How can a small helical protein accommodate a surface that sets aromatic rings right beside positively charged arginines? The rings offer nonpolar surface to cover, while the arginines are costly to take out of water without a polar partner. That was the problem posed by our target, a DNA replication/recombination mediator RecO N-terminal domain-containing protein from the Parcubacteria group. Every structure and binding effect described here was computed, and none was measured.

The target sequence was: MAYAIYITEALVCGSRQNNTSDMSYLLFTREAGMIWASAKSAREERSKHRYALQDFSLARMSLVRGKGGWRVTGAESLENLYFRSPSREARTLLRNTVRLLRRFLHGESSAPALYDDVVGTLQALSDNAKEDIEFVLALRILHALGYIAPKDVYRVLIETANAHEACAALSPESAAHGRKAIERALTASQL

The starting minibinder, 63 residues long, was: MLTSEETKSLLEDAKEDGVPLEAGRDHLKAFLKLAAGDPEKSAQIQKNLDIVKQAMAEQAAAQ

Folding the sequences together gives this model.
Amino acid sequence: MAYAIYITEALVCGSRQNNTSDMSYLLFTREAGMIWASAKSAREERSKHRYALQDFSLARMSLVRGKGGWRVTGAESLENLYFRSPSREARTLLRNTVRLLRRFLHGESSAPALYDDVVGTLQALSDNAKEDIEFVLALRILHALGYIAPKDVYRVLIETANAHEACAALSPESAAHGRKAIERALTASQL
Amino acid sequence: MLTSEETKSLLEDAKEDGVPLEAGRDHLKAFLKLAAGDPEKSAQIQKNLDIVKQAMAEQAAAQ
Repeated sequence: MAYAIYITEALVCGSRQNNTSDMSYLLFTREAGMIWASAKSAREERSKHRYALQDFSLARMSLVRGKGGWRVTGAESLENLYFRSPSREARTLLRNTVRLLRRFLHGESSAPALYDDVVGTLQALSDNAKEDIEFVLALRILHALGYIAPKDVYRVLIETANAHEACAALSPESAAHGRKAIERALTASQL
Repeated sequence: MLTSEETKSLLEDAKEDGVPLEAGRDHLKAFLKLAAGDPEKSAQIQKNLDIVKQAMAEQAAAQ
């Protein structure tokens, strides 16, 4: 039986209040995929968990997989990607990327390469964060998750080392075909 | 590093987006520690932190 103790980086993608003193957090983790994990209320433990578990926090976490699910046993904030953002465009891109991940990323399978690609792109956003970066990152995410086949016309956008570099290869043709692929993936995920 | 005007704009975005201002305060406190060896950065980060703390106080008073 696998013993489920994890020390992992994670991006906080959302939260919900369980009834009384407990919160559950949606965590995009490097080592365990996208998971919901519970933690004691911040009211009962001053500061560390509450700060580290705020939306868009990038944190190093200690997690335990128990019979009743995942629990956060420790969290150390590294930064908050929302509050470090240099522009409205970067903040919008961050929120849209998290929304895409929440919609399409299911299951507890480790995807370290996808995690590094997404988080690295988000950490490197500039004042000039543009639709191109959001589009290229969305294409890479949906391809990594199996929703988009890698056609020759936009393959370079997926296979370049990171999304920021991939944007240099963007053309009207690759954008048009990639946009259609994204649109098909979004439509297919409905009902 | 954000200017004072960029910080004010960020706080308006955070309110609209439903992102708690406490996260901004805590982020800037951590950033201030990292900038301890740079007086110019530290001064601007402290200004930004004061802006966030003021917005939090105003939000609390309005509730």

On the binder's first helix, Asp13 and Asp17 faced the target's arginines, while Leu10 and Ala14, with Val19 in the following loop, gathered around target Tyr82 and Phe83. The second helix brought Ala23, Asp26 and His27 to the interface. Each variant was made from the incumbent, the best design up to that point, and was judged against it.

The variant D13T ranked far lower than the start. Binder Asp13 had formed salt bridges with target Arg88 and Arg91, and its backbone had hydrogen-bonded to target Tyr82. Threonine kept the backbone bond and made a hydrogen bond to Arg91, but a neutral hydroxyl was apparently a poor replacement for a carboxylate.

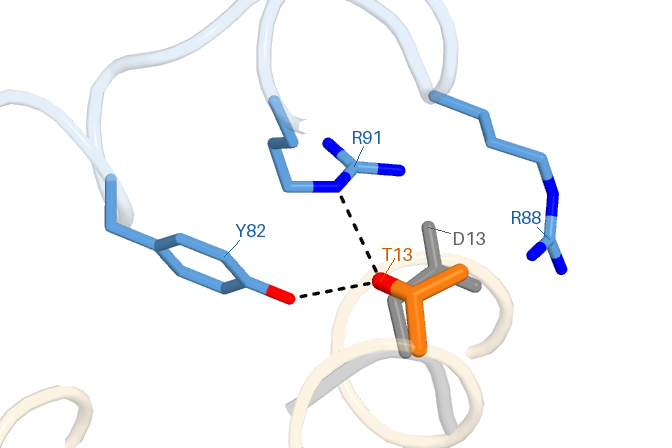
Binder substitution D13T is shown with the old side chain in gray, the new one in orange, and target Tyr82, Arg88 and Arg91 in blue. Here and below, any dashes link polar atoms that lie close in one sampled model; only those that persist from model to model count as bonds in the text.

One helical turn along, D17E was predicted to destabilize the complex. Like aspartate, glutamate hydrogen-bonded to target Tyr82 and formed a salt bridge with target Arg95. Binder Asp13, however, lost its backbone bond to Tyr82 and its close fit against target Arg91. The extra methylene may have been accommodated at that neighbor's expense.

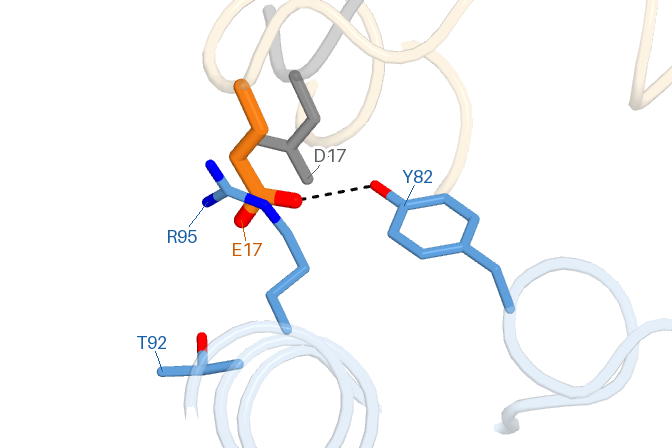
D17E is shown with target Tyr82, Thr92 and Arg95.

With D17K, the binder was far less likely to bind, by the model. No reliable bound arrangement emerged, so the lysine's contacts could not be described. A plausible cause was repulsion, since a positive side chain had replaced the partner of target Arg95.

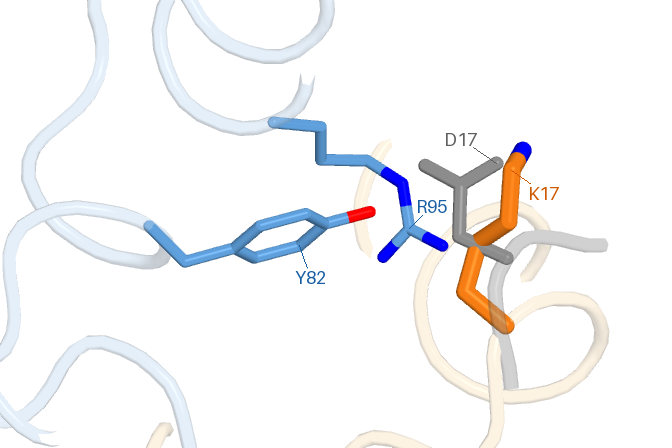
D17K appears beside target Tyr82 and Arg95.

On the second helix, the predicted effect of A23L was negative. Binder Ala23 had rested against target Gln54 and Phe83, and leucine touched the same residues. The added hydrophobic bulk found no new partner, but the contacts did not explain the decline.

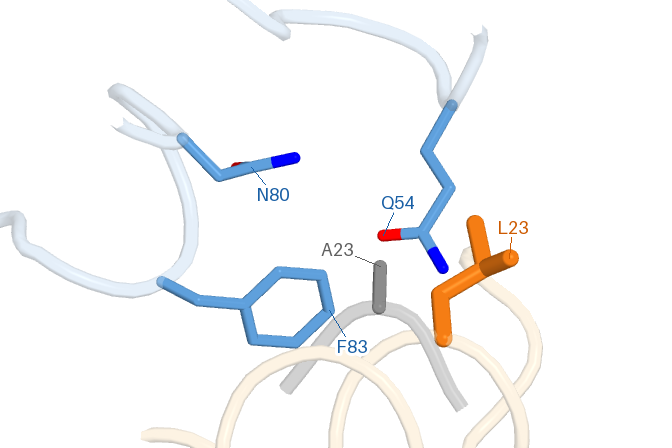
A23L is drawn with target Gln54, Asn80 and Phe83.

The substitution D26N left the ranking essentially unchanged, and the start remained the incumbent. Aspartate and asparagine both lay against target Tyr51. Since the two are similar in shape, the result suggested that the negative charge contributed little here.

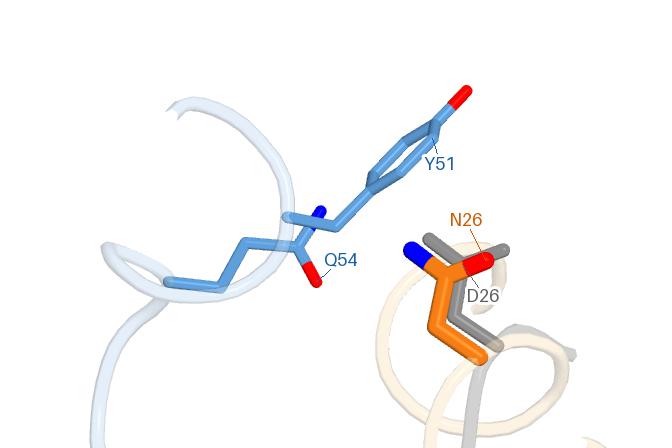
D26N is shown near target Tyr51 and Gln54.

H27I was predicted to destabilize the complex severely. Binder His27 had nestled against target Asn80, Phe83 and Arg84 and hydrogen-bonded to the backbone of Asn80. Isoleucine still touched Asn80 and Phe83, but lost the Arg84 contact and had no polar group for the bond. This spot probably rewarded histidine's combination of a flat ring and a hydrogen-bonding nitrogen.

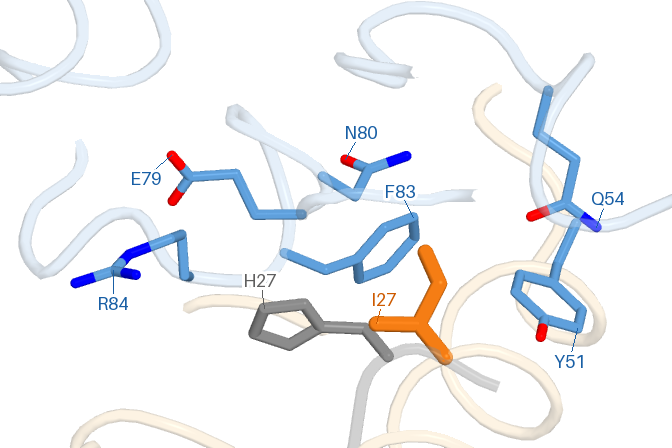
H27I appears among target residues including Asn80, Phe83 and Arg84.

The A23K variant ranked far below the incumbent. Lysine met target Gln54 and Phe83, as alanine had, while elsewhere binder Glu6 came near the similarly charged target Asp127. That approach may have cost something, as may partly burying the lysine's charge, but the contacts did not settle the cause.

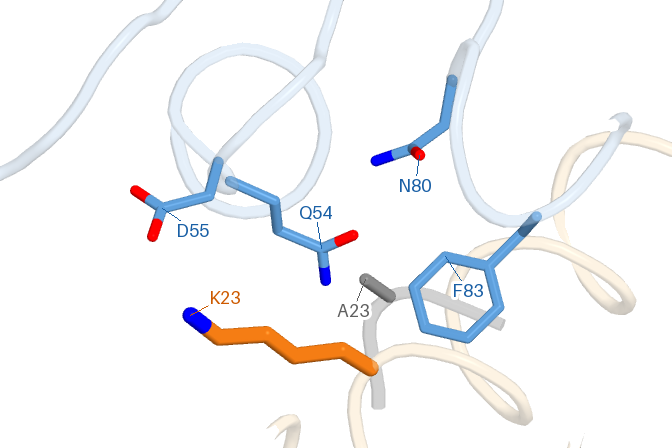
A23K is shown with target Gln54, Asp55, Asn80 and Phe83.

For D13A, the predicted effect was strongly negative. The backbone hydrogen bond to target Tyr82 survived, and binder Asp17 gained contact with that ring, but the salt bridges to target Arg88 and Arg91 were gone. As with threonine, the backbone bond seemed insufficient without the acid.

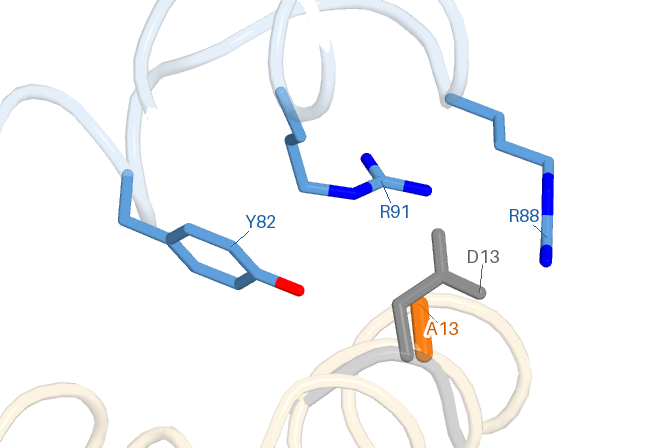
D13A is drawn beside target Tyr82, Arg88 and Arg91.

By the model, D17Q made binding much less likely. Glutamine still lay along target Arg95, but lost the salt bridge and the hydrogen bond to target Tyr82. Binder Asp13 picked up both interactions while giving up its own backbone bond to Tyr82. Glutamine fared worse than the similarly sized glutamate, which pointed to a role for charge at position 17.

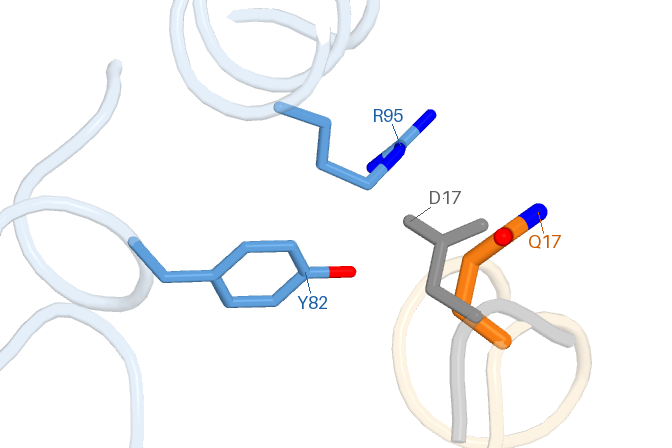
D17Q is shown with target Tyr82 and Arg95.

A14I ranked far lower. Binder Ala14 had tucked its methyl group against target Tyr82 and Phe83, with its backbone hydrogen-bonded to Tyr82. The isoleucine variant could not be placed on the target with any certainty, perhaps because a branched side chain was too bulky for so close an approach.

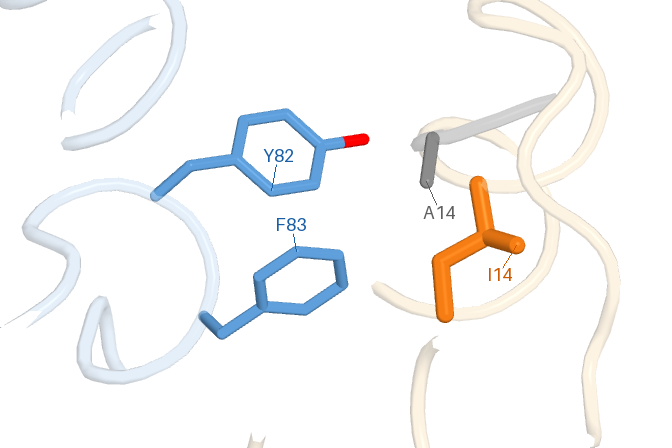
A14I appears next to target Tyr82 and Phe83.

For D13Y, a large destabilization was predicted. Here too the bound geometry was uncertain, leaving no new contacts to inspect. Removing the carboxylate that had paired with target Arg88 and Arg91 was a likely contributor.

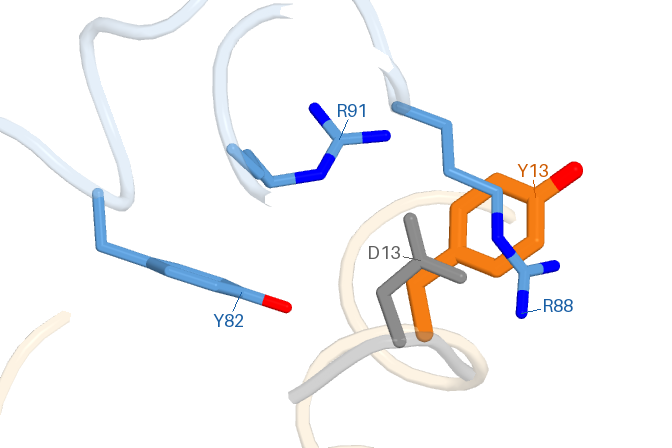
D13Y is shown with target Tyr82, Arg88 and Arg91.

The predicted effect of D26S was roughly neutral, and the substitution was not carried forward. Serine preserved aspartate's contact with target Tyr51. Together with the asparagine result, this suggested a position tolerant of small polar side chains.

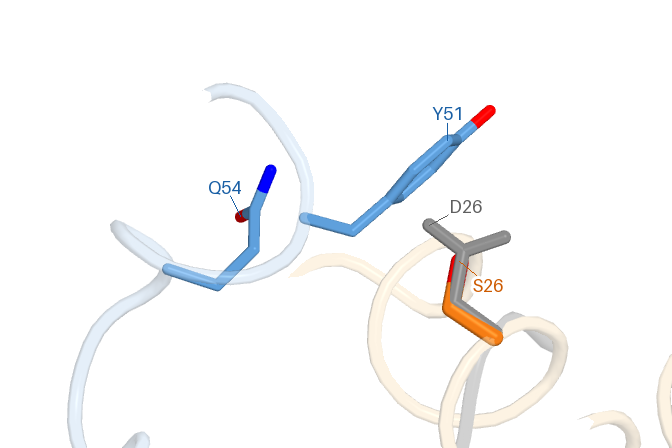
D26S is drawn near target Tyr51 and Gln54.

D13E ranked lower than the incumbent, which was still the starting design. Glutamate retained the salt bridges to target Arg88 and Arg91, but the backbone hydrogen bond to target Tyr82 disappeared. As at position 17, the longer acid seemed to satisfy the charges while disturbing the local fit.

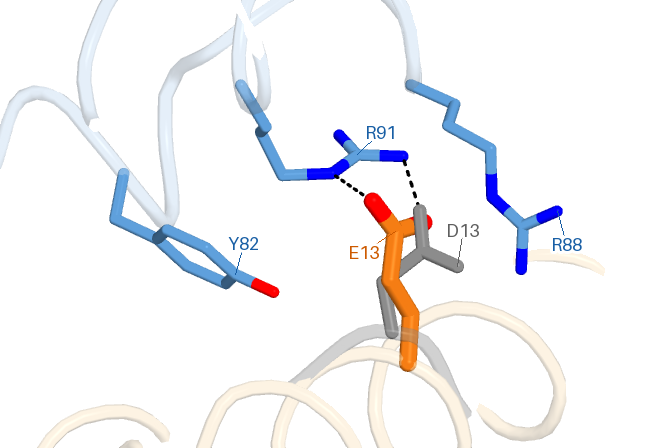
D13E appears with target Tyr82, Arg88 and Arg91.

A23Y was predicted to stabilize the complex, and this variant became the incumbent. Tyrosine lay against target Gln54 and Phe83, just as alanine, leucine and lysine had, so the partners alone did not explain the gain. One inference was that a flat aromatic ring suited the neighboring amide and phenyl groups better than a branched or flexible chain did.

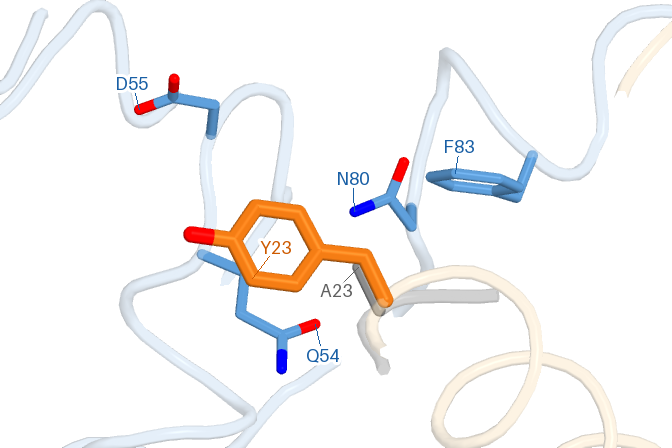
A23Y is shown with target Gln54, Asp55, Asn80 and Phe83.

Added to that design, L10A ranked higher and was also kept. Binder Leu10 had touched target Phe83 and Arg91, whereas alanine reached only Arg91. Meanwhile, binder Leu2 gained contacts with target Arg84 and Ser85, so the smaller side chain may have let the N-terminal end settle against the target. Binder Glu6 also approached target Asp127, which made that pairing an unlikely sole explanation for the A23K result.

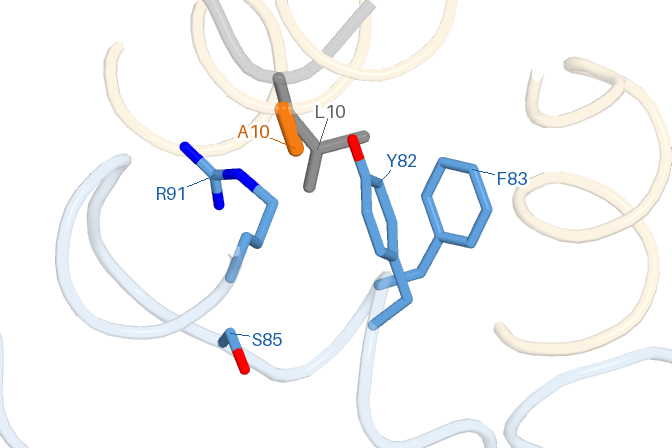
L10A is drawn with target Tyr82, Phe83, Ser85 and Arg91.

F31Q had a positive predicted effect and joined A23Y/L10A in the incumbent. Binder Phe31, on the second helix, had made no persistent contact with the target. Glutamine hydrogen-bonded to the backbone of Leu78, in a target strand. The gain plausibly came from exchanging an unengaged ring for an amide that could satisfy a main-chain polar group.

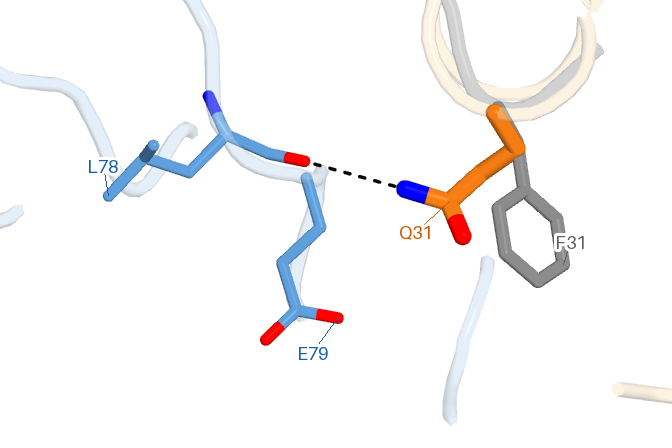
F31Q appears beside target Leu78 and Glu79.

Against this incumbent, D13W was less likely to bind, by the model. Tryptophan kept the backbone bond to target Tyr82 and leaned on target Arg88, but aspartate's salt bridges were lost. So was a bridge that binder Asp17 had by then formed with Arg88. New contacts from binder Ala10 to target Phe83 and from Asp17 to Tyr82 apparently did not compensate.

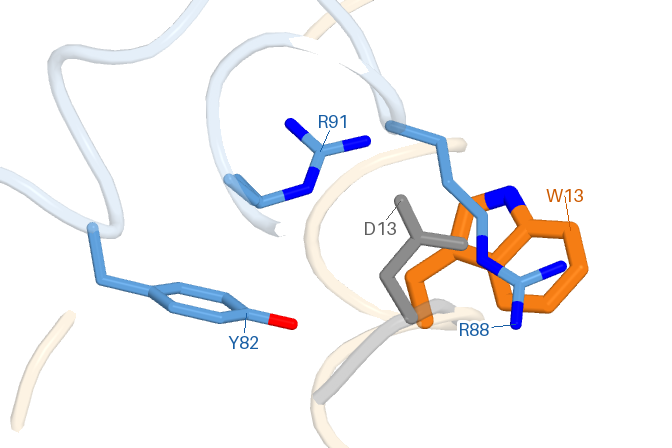
D13W is shown with target Tyr82, Arg88 and Arg91.

L2E was predicted to destabilize the complex. Leu2, in the binder's N-terminal loop, had covered target Arg84, Ser85 and Pro86, whereas glutamate found no lasting partner, perhaps because its charge favored water. Binder Tyr23 and His27 also lost their respective contacts with target Asp55 and Glu79, although binder Met1 reached target Phe83 and binder Ala30 reached target Tyr51.

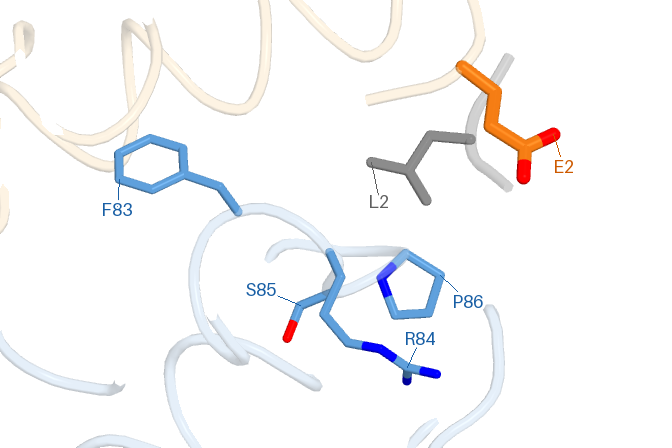
L2E is drawn with target Phe83, Arg84, Ser85 and Pro86.

The best design overall was therefore L10A/A23Y/F31Q. It ranked far higher than the start, and its interface was predicted with confidence.

Its sequence was: MLTSEETKSALEDAKEDGVPLEYGRDHLKAQLKLAAGDPEKSAQIQKNLDIVKQAMAEQAAAQ

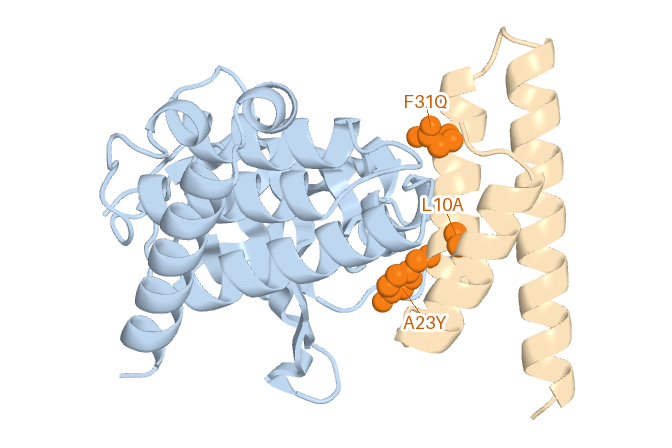
The whole final complex is shown with the target in pale blue, the binder in pale orange, and the side chains changed by L10A/A23Y/F31Q as orange spheres.

So what did this target want from a binder? The predictions favored short acids at binder positions 13 and 17, where aspartates paired with target Arg88, Arg91 and Arg95 while preserving the hydrogen bonds to Tyr82. Around target Tyr82 and Phe83, they favored a small alanine at binder position 14 and a tyrosine at 23, alongside Val19, which was never varied. Alanine was also preferred to leucine at position 10, and a nonpolar Leu2 covered the target's neighboring loop. Binder His27 and Gln31 supplied hydrogen bonds to the target backbone, while position 26 accepted aspartate, asparagine or serine.

The changes to avoid, by these predictions, were removing or lengthening the acids at 13 and 17, crowding position 14, putting leucine or lysine at 23, trading His27 for an aliphatic residue, and placing an acid at position 2. Added hydrophobic bulk was no general remedy on this surface, where the favored side chains appeared to match their partners in reach and shape as well as in charge.